Lab notebook: an antibody Fv against a GntR-family regulator

The target is a GntR-family transcriptional regulator from Amycolatopsis, a bacterial protein of a family that binds DNA; the sequence shown may be one domain of it.

Target sequence: MTRNPAEMVPFEQLADDLRTRIRAGQLAPGDKLPSARELAATQGVAPNTASRALRLLVDEGWATSRGPVGTFVSDSIPEGDEPLTLAAVAQQVADLSRTVADLQRKIEGT

The binder is an antibody Fv, a heavy and a light variable domain.

Starting binder sequence: VH: QVQLVQSGAELKKPGASVKLSCKASGYTFTYRAISWVKQATGQGLEWIGEINPGKGETYYNEKFKGRATLTADKSTSTAYMELRSLRSEDSAVYFCARLNGFTGFAIWGTGTTVTVSS VL: DIQMTQSPSSLSASVGDRVTITCKASDHIYLNLAWYQQKPGQAPRLLISGDSNLETGVPSRFSGSGTGKDYTLTISSLQPEDFATYYCQQNKDYPYTFGGGTKVEIK

Backbone model:
Amino acid sequence: MTRNPAEMVPFEQLADDLRTRIRAGQLAPGDKLPSARELAATQGVAPNTASRALRLLVDEGWATSRGPVGTFVSDSIPEGDEPLTLAAVAQQVADLSRTVADLQRKIEGT
Amino acid sequence: QVQLVQSGAELKKPGASVKLSCKASGYTFTYRAISWVKQATGQGLEWIGEINPGKGETYYNEKFKGRATLTADKSTSTAYMELRSLRSEDSAVYFCARLNGFTGFAIWGTGTTVTVSS
Amino acid sequence: DIQMTQSPSSLSASVGDRVTITCKASDHIYLNLAWYQQKPGQAPRLLISGDSNLETGVPSRFSGSGTGKDYTLTISSLQPEDFATYYCQQNKDYPYTFGGGTKVEIK
Repeated sequence: MTRNPAEMVPFEQLADDLRTRIRAGQLAPGDKLPSARELAATQGVAPNTASRALRLLVDEGWATSRGPVGTFVSDSIPEGDEPLTLAAVAQQVADLSRTVADLQRKIEGT
Repeated sequence: QVQLVQSGAELKKPGASVKLSCKASGYTFTYRAISWVKQATGQGLEWIGEINPGKGETYYNEKFKGRATLTADKSTSTAYMELRSLRSEDSAVYFCARLNGFTGFAIWGTGTTVTVSS
Repeated sequence: DIQMTQSPSSLSASVGDRVTITCKASDHIYLNLAWYQQKPGQAPRLLISGDSNLETGVPSRFSGSGTGKDYTLTISSLQPEDFATYYCQQNKDYPYTFGGGTKVEIK
């Protein structure tokens, strides 16, 4: 369920636009994102707005900061905007159960 | 090197369907969207739609919605555009193209000519 | 939809001339603009992305400028290989849209 854009503050709107471009495949894993200054110029927003949007993408796992080199689209993007299905939830539970079992074996084998 | 190789020319009758192919190479097919663009003879360019081959998400120009279908086959790195209920005004060259980020379409296929005639 | 109005639709020029082509968007596109060159029987060739970013292999006589809704492609000294049709295109919002084209012809 996507929030109405009119209910978002400017940096949330920009972040949502960037997530949409990543999801659409316009921005691919490993791509370098524009700097805050460049993004502000191309998107018509204040530099602080662009900086906050980029920081939000990094915090959410859509992007990775590499310090002065820049910010890059993550190799593994979040899947949180897709509706959960019973099958998807069941698969997540199965994966988690397997991980727990593996961890238990490692602890007992020590 | 990145390439988009398109299928050969098609001759169709009104009311038929056509399915055009666009085989990608030189990059990770599932990472980047592919768009389709129409150009009728002596005319400008018209964007048809776009597919994300990794997730299967599609976006269409409203003018083509209901008649155009975009699909992708990950195993062959091939995007497809099917156009149904063909009319004479569908006679055109159809390009596939790849857009990167905030840039334009830097990579284009060579185009497929579709001719619709009685 | 964001409409792109390109002018002129055609122009005649001589080798060595300075040529300008303009493109106006119906809404702000904030440098989400590309310029293409197309010769008969060929796919479009990307020249410039954004306001002024020249694509690899494109001669420096091509330049772009603009802001908001109004954009210009300039060829500083026209060469014989530059006689072609030029298109602008916005990639701000779906559907992506192209200008109507400008045919640059030999005078």

Binder residues carry the prefix H: or L: for their chain; residues without a prefix belong to the target. Numbering runs sequentially along each chain as shown, not by an antibody scheme. All structures and binding outcomes here are computed predictions, not measurements.

The site combines helix residues (D17, L18, R21, R23, A24, L39, T42, Q43) with a loop running from G25 to P34. In the starting model, H:F102 sits among L18, R21, L27 and P34, and H:R32 pairs its charge with D31. H:A33 lies against G25, and the light chain covers T42 and Q43. Each mutant is compared with the baseline, the best design so far.

1. H:K55W + H:E57V, two changes in CDR-H2. Flagging this mutant: probably indistinguishable from the baseline, which stays. H:K55 has only marginal contact with R23 and I77, and the tryptophan packs against both. H:E57 starts out packed on R23, and the smaller valine mostly loses that contact. H:N52 also picks up packing on G25. The gain at one position may simply offset the loss at the other.

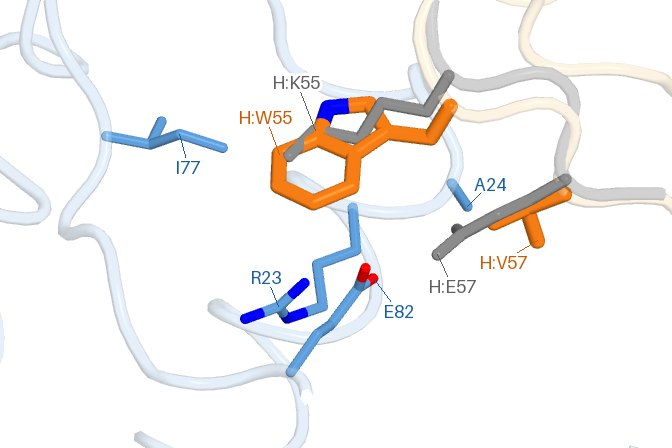
Close-up of H:K55W and H:E57V near the target's R23, A24, I77 and E82, with old side chains gray, new ones orange and target residues blue. Throughout, dashed lines are the polar contacts of just the one model drawn; the text goes by what most predictions agree on, which may be fewer bonds.

2. H:R32H + L:Y30R + L:Y94R. The interface with the target after these changes is plausibly far less stable, and the baseline stays. Before them, H:R32 packs on A28 and forms a salt bridge with D31, L:Y30 covers T42, Q43 and G44, and L:Y94 hydrogen-bonds to Q26. The mutant's pose is too uncertain to read new contacts. Histidine is mostly uncharged at neutral pH, so a weaker pairing with D31 may contribute, but three changes are mixed here.

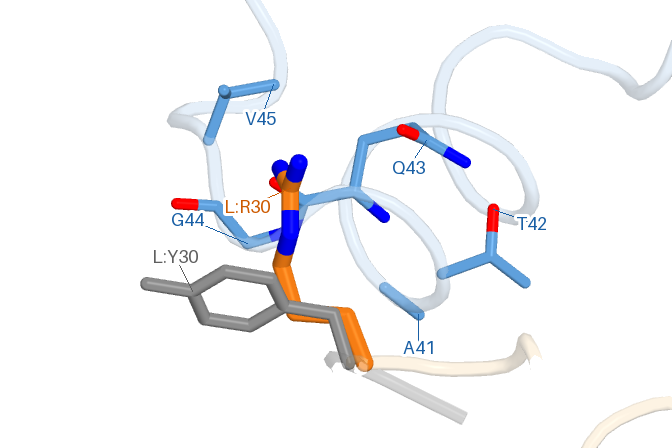
Close-up of L:Y30R, laid onto the earlier design's pose, with the target's A41, T42, Q43, G44 and V45.

3. H:Y31H + H:L99F + L:Y30E. This mutant is predicted to engage the target less strongly than the baseline, which is kept. The baseline has H:Y31 on P29, H:L99 on Q26 and L:Y30 on T42, Q43 and G44. The model does not settle on a dependable arrangement for the replacements. Glutamate lacks the aromatic face that tyrosine lays over the helix end, which may matter, though nothing here separates the three changes.

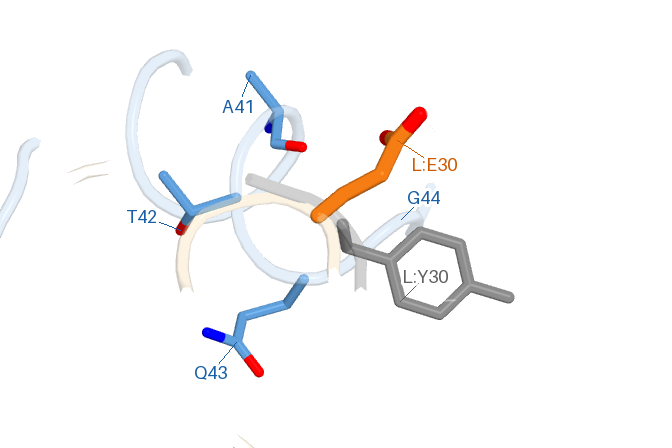
Close-up of L:Y30E, laid onto the earlier design's pose, with the target's A41, T42, Q43 and G44.

4. H:R32Y + L:Y94L. Once these changes are made, the binder is expected to grip the target far more loosely than the baseline does, so the baseline stands. The contacts at stake are H:R32 with A28 and D31, and the L:Y94 hydrogen bond to Q26. The new contacts cannot be trusted. Tyrosine is neutral and cannot replace arginine's salt bridge to D31, a likely part of the loss; leucine cannot hydrogen-bond through its side chain either.

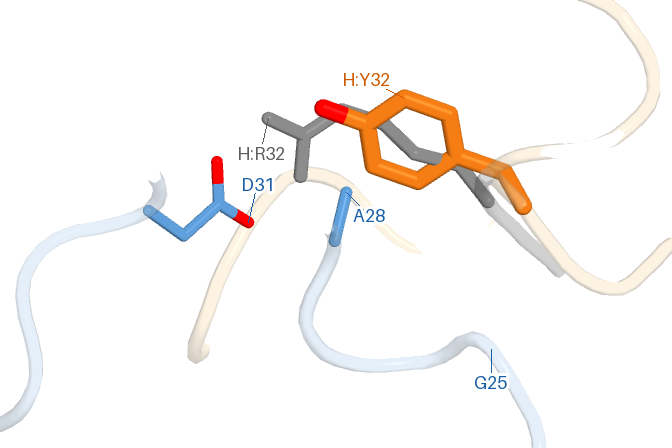
Close-up of H:R32Y with the target's G25, A28 and D31.

5. H:F102Y + L:Y94P. Flagging this mutant: probably no tighter or looser than the baseline, which remains. H:F102 packs on L18, R21, L27 and P34. As tyrosine it keeps L18, R21 and P34, adds L39, gives up L27, and gains hydrogen bonds to D17 and R21. L:P94 no longer holds Q26, while the backbone of L:K92 now bonds to R21. The added polar contacts may pay for those lost.

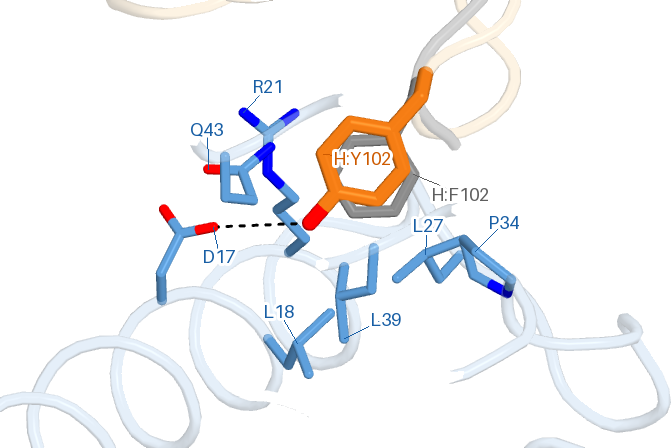
Close-up of H:F102Y with the target's D17, L18, R21, L27, P34, L39 and Q43.

6. H:R32H + L:Y94S. The interface with the target after these changes is plausibly less stable, and the baseline is unchanged. The same two starting contacts are exposed: the arginine's packing on A28 and salt bridge with D31, and the tyrosine's hydrogen bond to Q26. The modelled pose is again unreliable. Reduced positive charge opposite D31 is a reasonable suspect, but the serine change could share the blame.

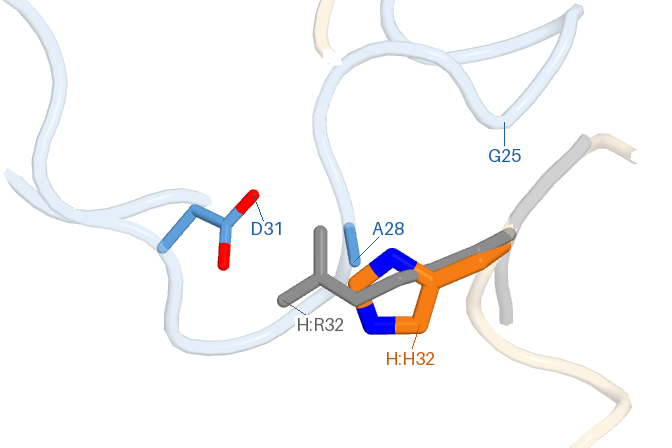
Close-up of H:R32H with the target's G25, A28 and D31.

7. L:N91S + L:Y94S, both in CDR-L3. This mutant is predicted to engage the target less strongly than the baseline, which carries on. L:N91 sits at the fringe of R21, and so does the serine. L:Y94 loses its hydrogen bond to Q26, and H:F102 loses its packing on L27. Serine is too small to reach as far as tyrosine, which may contribute; yet L:Y94P lost the same bond without a predicted penalty alongside H:F102Y.

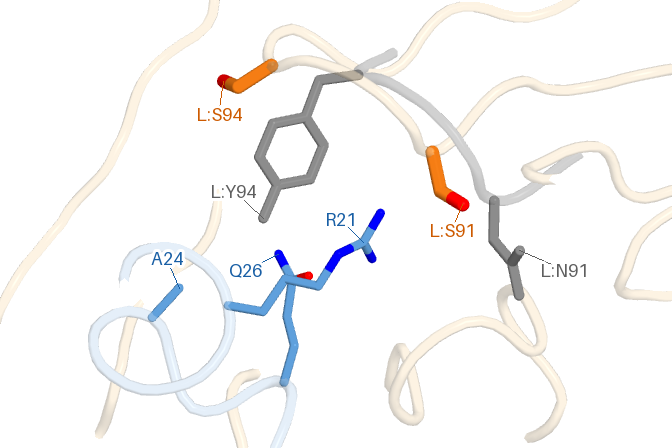
Close-up of L:Y94S and L:N91S with the target's R21, A24 and Q26.

8. H:G101A + L:N32Y. Once these changes are made, the binder is expected to grip the target far more tightly than the baseline does, and the mutant becomes the new baseline. H:A101 keeps the backbone-to-backbone bond with Q26 and adds packing on Q26 and L27. L:N32 had bonded to the backbone of T42; L:Y32 instead hydrogen-bonds to D17 and R21 and packs on R21. H:N100 gains a bond to D31, and the backbone of L:K92 gains one to R21. Some packing is lost: H:Y59 on A24, H:F102 on R21, L:Y30 on G44. Tyrosine's ring and polar group suit a site with both charges, though the gain cannot be divided between the two changes.

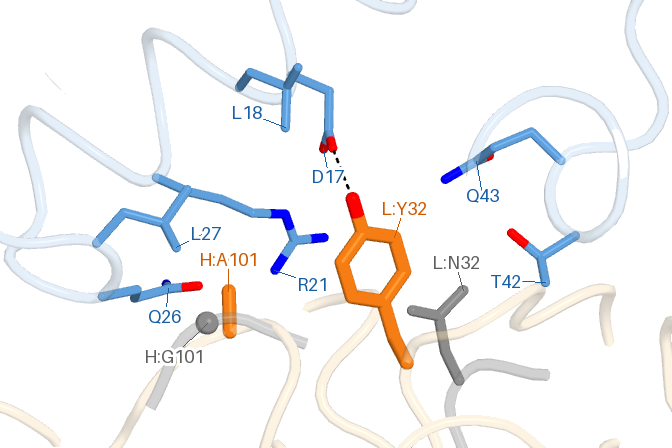
Close-up of L:N32Y and H:G101A with the target's D17, L18, R21, Q26, L27, T42 and Q43.

9. H:A33Y + H:K55Y. Flagging this mutant: probably far looser than the baseline, which stays. H:A33 packs on G25 and shares a backbone-to-backbone bond with it; H:K55 now packs on D81. Neither tyrosine is placed with any confidence. Tyrosine is much larger than alanine, so crowding near G25 is a plausible cause, but H:K55Y is not excluded.

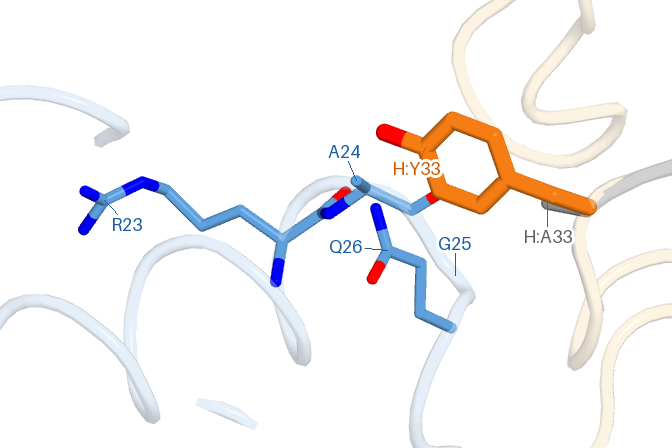
Close-up of H:A33Y, laid onto the earlier design's pose, with the target's R23, A24, G25 and Q26.

10. L:L31F + L:Y32E + L:K92Q. The interface with the target after these changes is plausibly far less stable, and the baseline stays. L:F31 still packs on T42, as leucine did. L:E32 forms a salt bridge with R21 but loses the bond to D17 and the packing on R21. The L:K92 backbone bond to R21 fades to a marginal contact at L:Q92. Placing an acid near the acidic D17 is probably unfavorable, even with R21 close by.

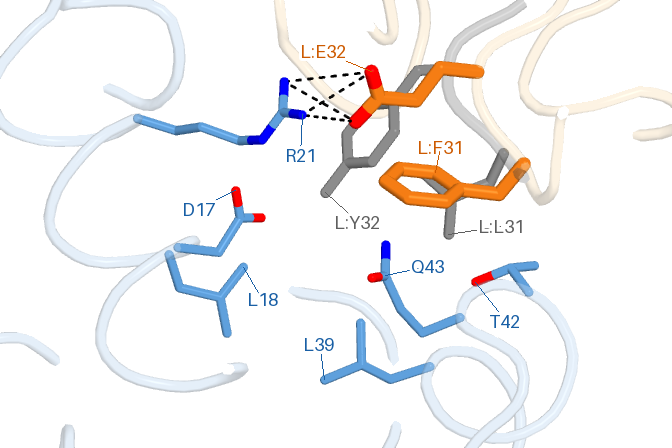
Close-up of L:Y32E and L:L31F with the target's D17, L18, R21, L39, T42 and Q43.

11. H:N52F + H:F102M. This mutant is predicted to engage the target far less strongly than the baseline, which is retained. H:N52 hydrogen-bonds to the backbone of R23 and packs on A24; H:F102 packs on L18, L27 and P34. The replacements have no reliable placement. Phenylalanine's side chain cannot make the asparagine's hydrogen bond, and that may be part of the cost, with the methionine's share unknown.

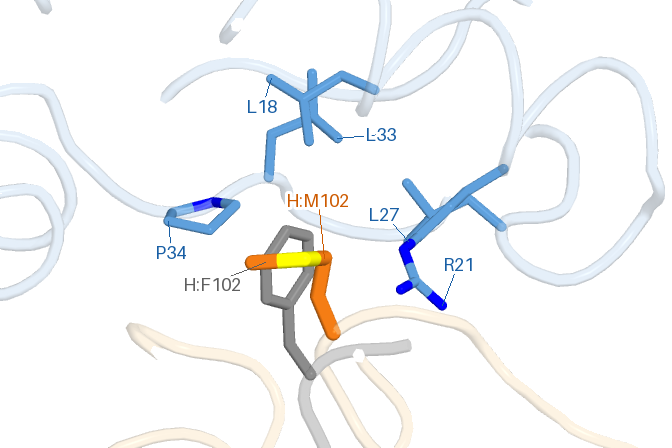
Close-up of H:F102M with the target's L18, R21, L27, L33 and P34.

12. H:A101L + L:Y30N. Once these changes are made, the binder is expected to grip the target more loosely than the baseline does, so nothing is carried forward. H:L101 keeps all of alanine's contacts and adds packing on R21. L:N30 holds T42 but loses Q43, and L:Y32 swaps its bond to R21 for one to Q43. More contact at H:101 does not bring a better prediction; leucine's extra bulk may disturb its surroundings.

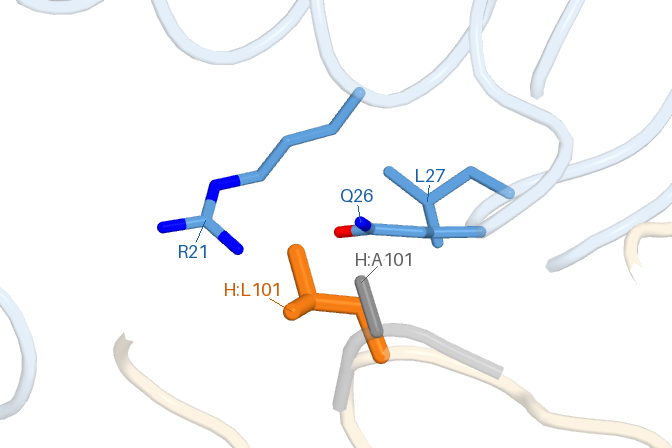
Close-up of H:A101L with the target's R21, Q26 and L27.

13. H:Y31L + L:L31G + L:N91W. Flagging this mutant: probably tighter than the baseline, and it takes over as the new one. H:L31 still packs on P29, a greasy partner for a greasy side chain. L:G31 has only a faint contact with T42, and L:W91 keeps the backbone bond to R21 that asparagine had. H:A101 gains R21 and H:F102 gains L39, while H:N52 loses A24, L:Y30 loses T42 and L:Y94 loses its bond to Q26. These mixed contacts do not show which change helps.

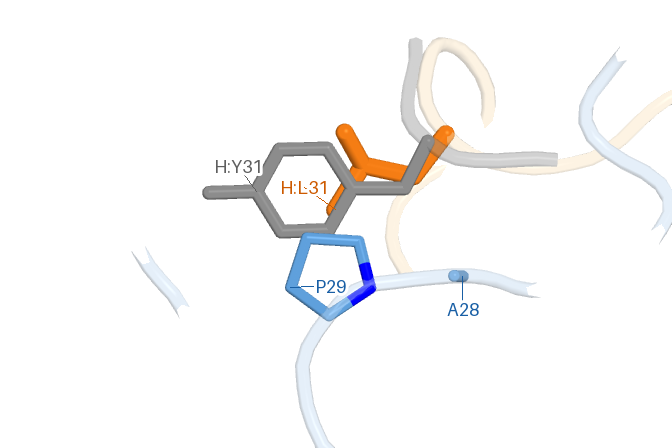
Close-up of H:Y31L with the target's A28 and P29.

14. H:L99V + L:Y32E. The interface with the target after these changes is plausibly far less stable, and the baseline holds. H:L99 packs on Q26, and L:Y32 bonds to D17 and R21 while packing on R21. The mutant's contacts are too uncertain to interpret. Glutamate again puts negative charge near D17, a likely problem, but the smaller valine may also cost something.

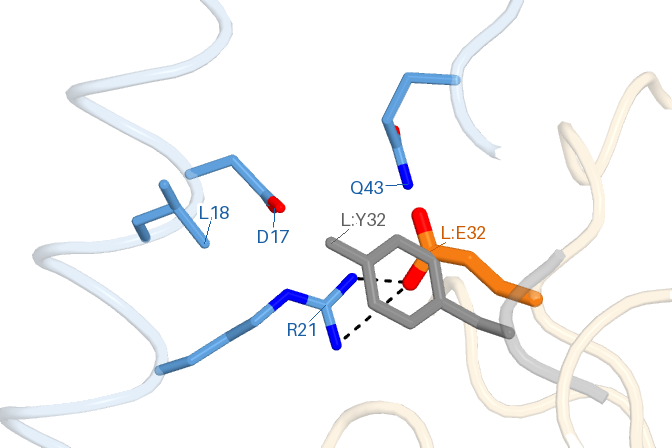
Close-up of L:Y32E with the target's D17, L18, R21 and Q43.

15. L:Y30N + L:E55Q. This mutant is predicted to engage the target more strongly than the baseline and replaces it. L:Y30 packs on Q43 and bonds to it through its backbone; L:N30 keeps the packing but not the bond. L:55, in CDR-L2, has no lasting target contact before or after. The contacts do not explain the improvement.

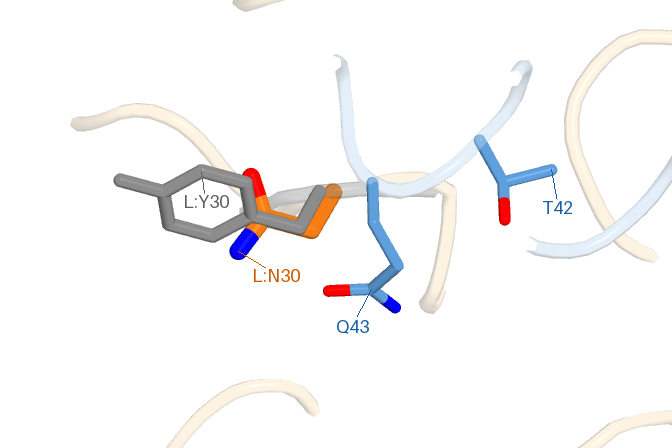
Close-up of L:Y30N with the target's T42 and Q43.

16. L:G31F + L:Y32K. Once these changes are made, the binder is expected to grip the target more loosely than the baseline does, and the baseline stays. L:F31 packs on T42, Q43 and G44, far more than glycine does. L:K32 forms a salt bridge with D17 and still touches R21 and Q43, but its positive charge lies close to that of R21. H:E50 gains a bond to Q26 and L:Y96 one to R21, while H:N100 loses D31. Repulsion from R21 may outweigh the new contacts.

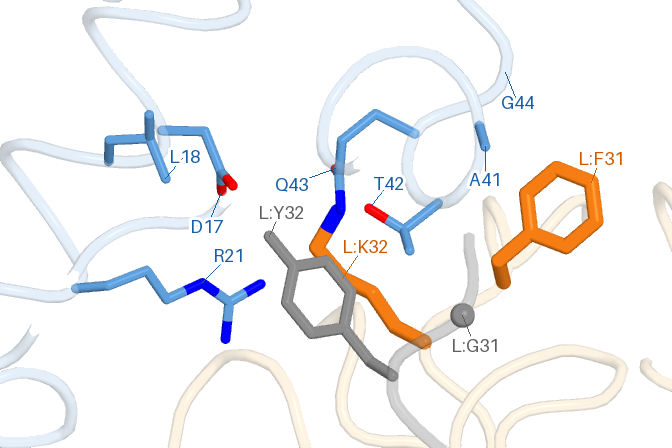
Close-up of L:Y32K and L:G31F with the target's D17, L18, R21, A41, T42, Q43 and G44.

17. L:N30R + L:Y32N. Flagging this mutant: probably far looser than the baseline, which stays. L:R30 keeps the packing on Q43. L:Y32 gives up its bonds to D17, R21 and Q43 and its packing on R21, leaving the asparagine with slight contact to R21 and Q43. L:Y94 regains its bond to Q26. Asparagine is smaller and has no ring, so it probably cannot fill tyrosine's role.

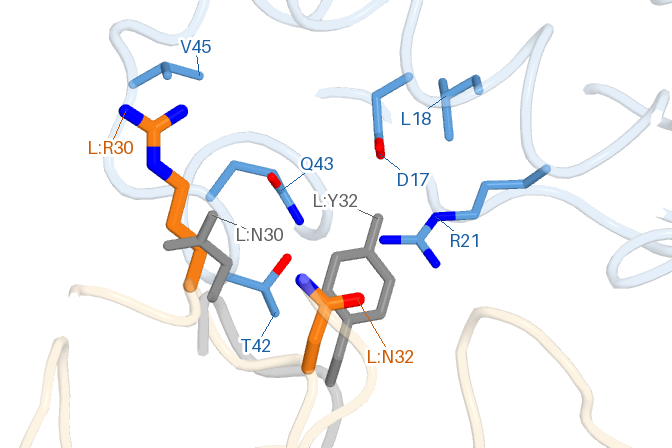
Close-up of L:Y32N and L:N30R with the target's D17, L18, R21, T42, Q43 and V45.

18. H:L31F + H:N52I + H:F102W. The interface with the target after these changes is plausibly far less stable, and the baseline is kept. H:F31 still packs on P29. H:I52 packs on A24 but loses the bond to the backbone of R23, which its hydrocarbon side chain cannot make. H:W102 keeps L18, P34 and L39 but loses L27, and H:N100 loses D31. The lost polar bonds may matter, but the three changes cannot be separated.

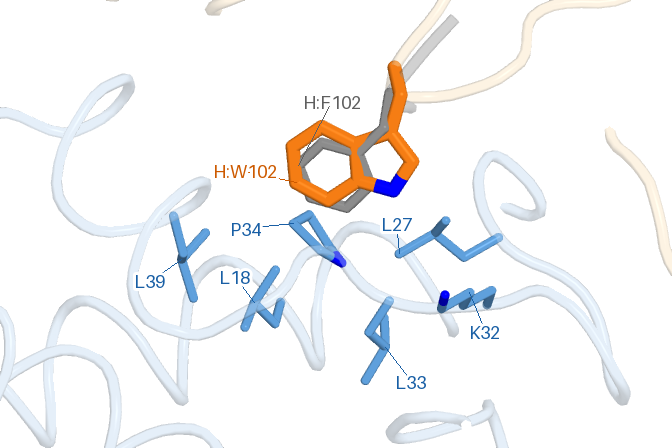
Close-up of H:F102W with the target's L18, L27, K32, L33, P34 and L39.

The overall best is the mutant from paragraph 15, predicted to bind far better than the start. It carries H:Y31L, H:G101A, L:Y30N, L:L31G, L:N32Y, L:E55Q and L:N91W.

Final binder sequence: VH: QVQLVQSGAELKKPGASVKLSCKASGYTFTLRAISWVKQATGQGLEWIGEINPGKGETYYNEKFKGRATLTADKSTSTAYMELRSLRSEDSAVYFCARLNAFTGFAIWGTGTTVTVSS VL: DIQMTQSPSSLSASVGDRVTITCKASDHINGYLAWYQQKPGQAPRLLISGDSNLQTGVPSRFSGSGTGKDYTLTISSLQPEDFATYYCQQWKDYPYTFGGGTKVEIK

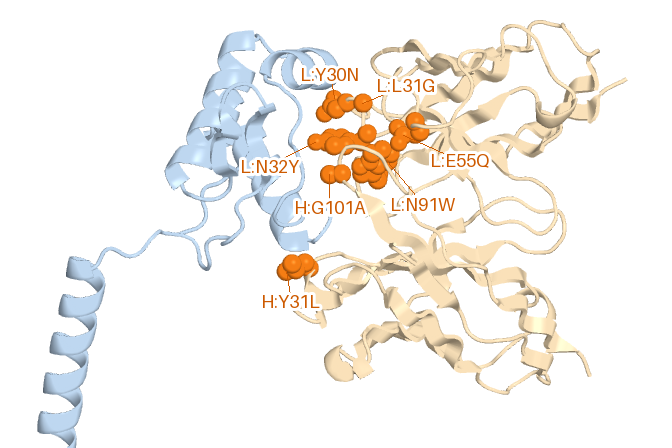
The whole final complex, with the target pale blue, the binder pale orange and the side chains that differ from the start as orange spheres.

What this target wants from a binder, as far as the predictions go, begins with L:32. They favor tyrosine there, between D17 and R21: glutamate, lysine and asparagine all appear only in weaker mutants. A full charge satisfies one of those two residues and sits badly with the other.

At H:32 they favor arginine, facing D31. Histidine and tyrosine fare worse, though always alongside a change at L:94. At H:102 they favor an aromatic ring among L18, L27, P34 and L39. Tyrosine looks tolerable, while methionine and tryptophan appear only in poor combinations.

Near G25 and Q26, small residues look best: alanine at H:33 and H:101. Tyrosine at the first and leucine at the second accompany losses. H:52 seems to want a polar side chain that can reach the backbone of R23, so greasy replacements are best avoided. Leucine suits H:31 against P29 and remains in place at H:99 on Q26.

The light chain's edge is harder to read. Asparagine at L:30 appears in both a weaker and a stronger mutant, so its partners matter. L:94 can lose its bond to Q26 without a clear penalty, while L:Y96, which holds Q26 in the final model, is never changed. The backbones of L:91 and L:92 both bond to R21, so loop shape may count there as much as side chain. Above all, added contact is no guarantee: H:A101L and L:G31F both gain packing in mutants predicted to be weaker.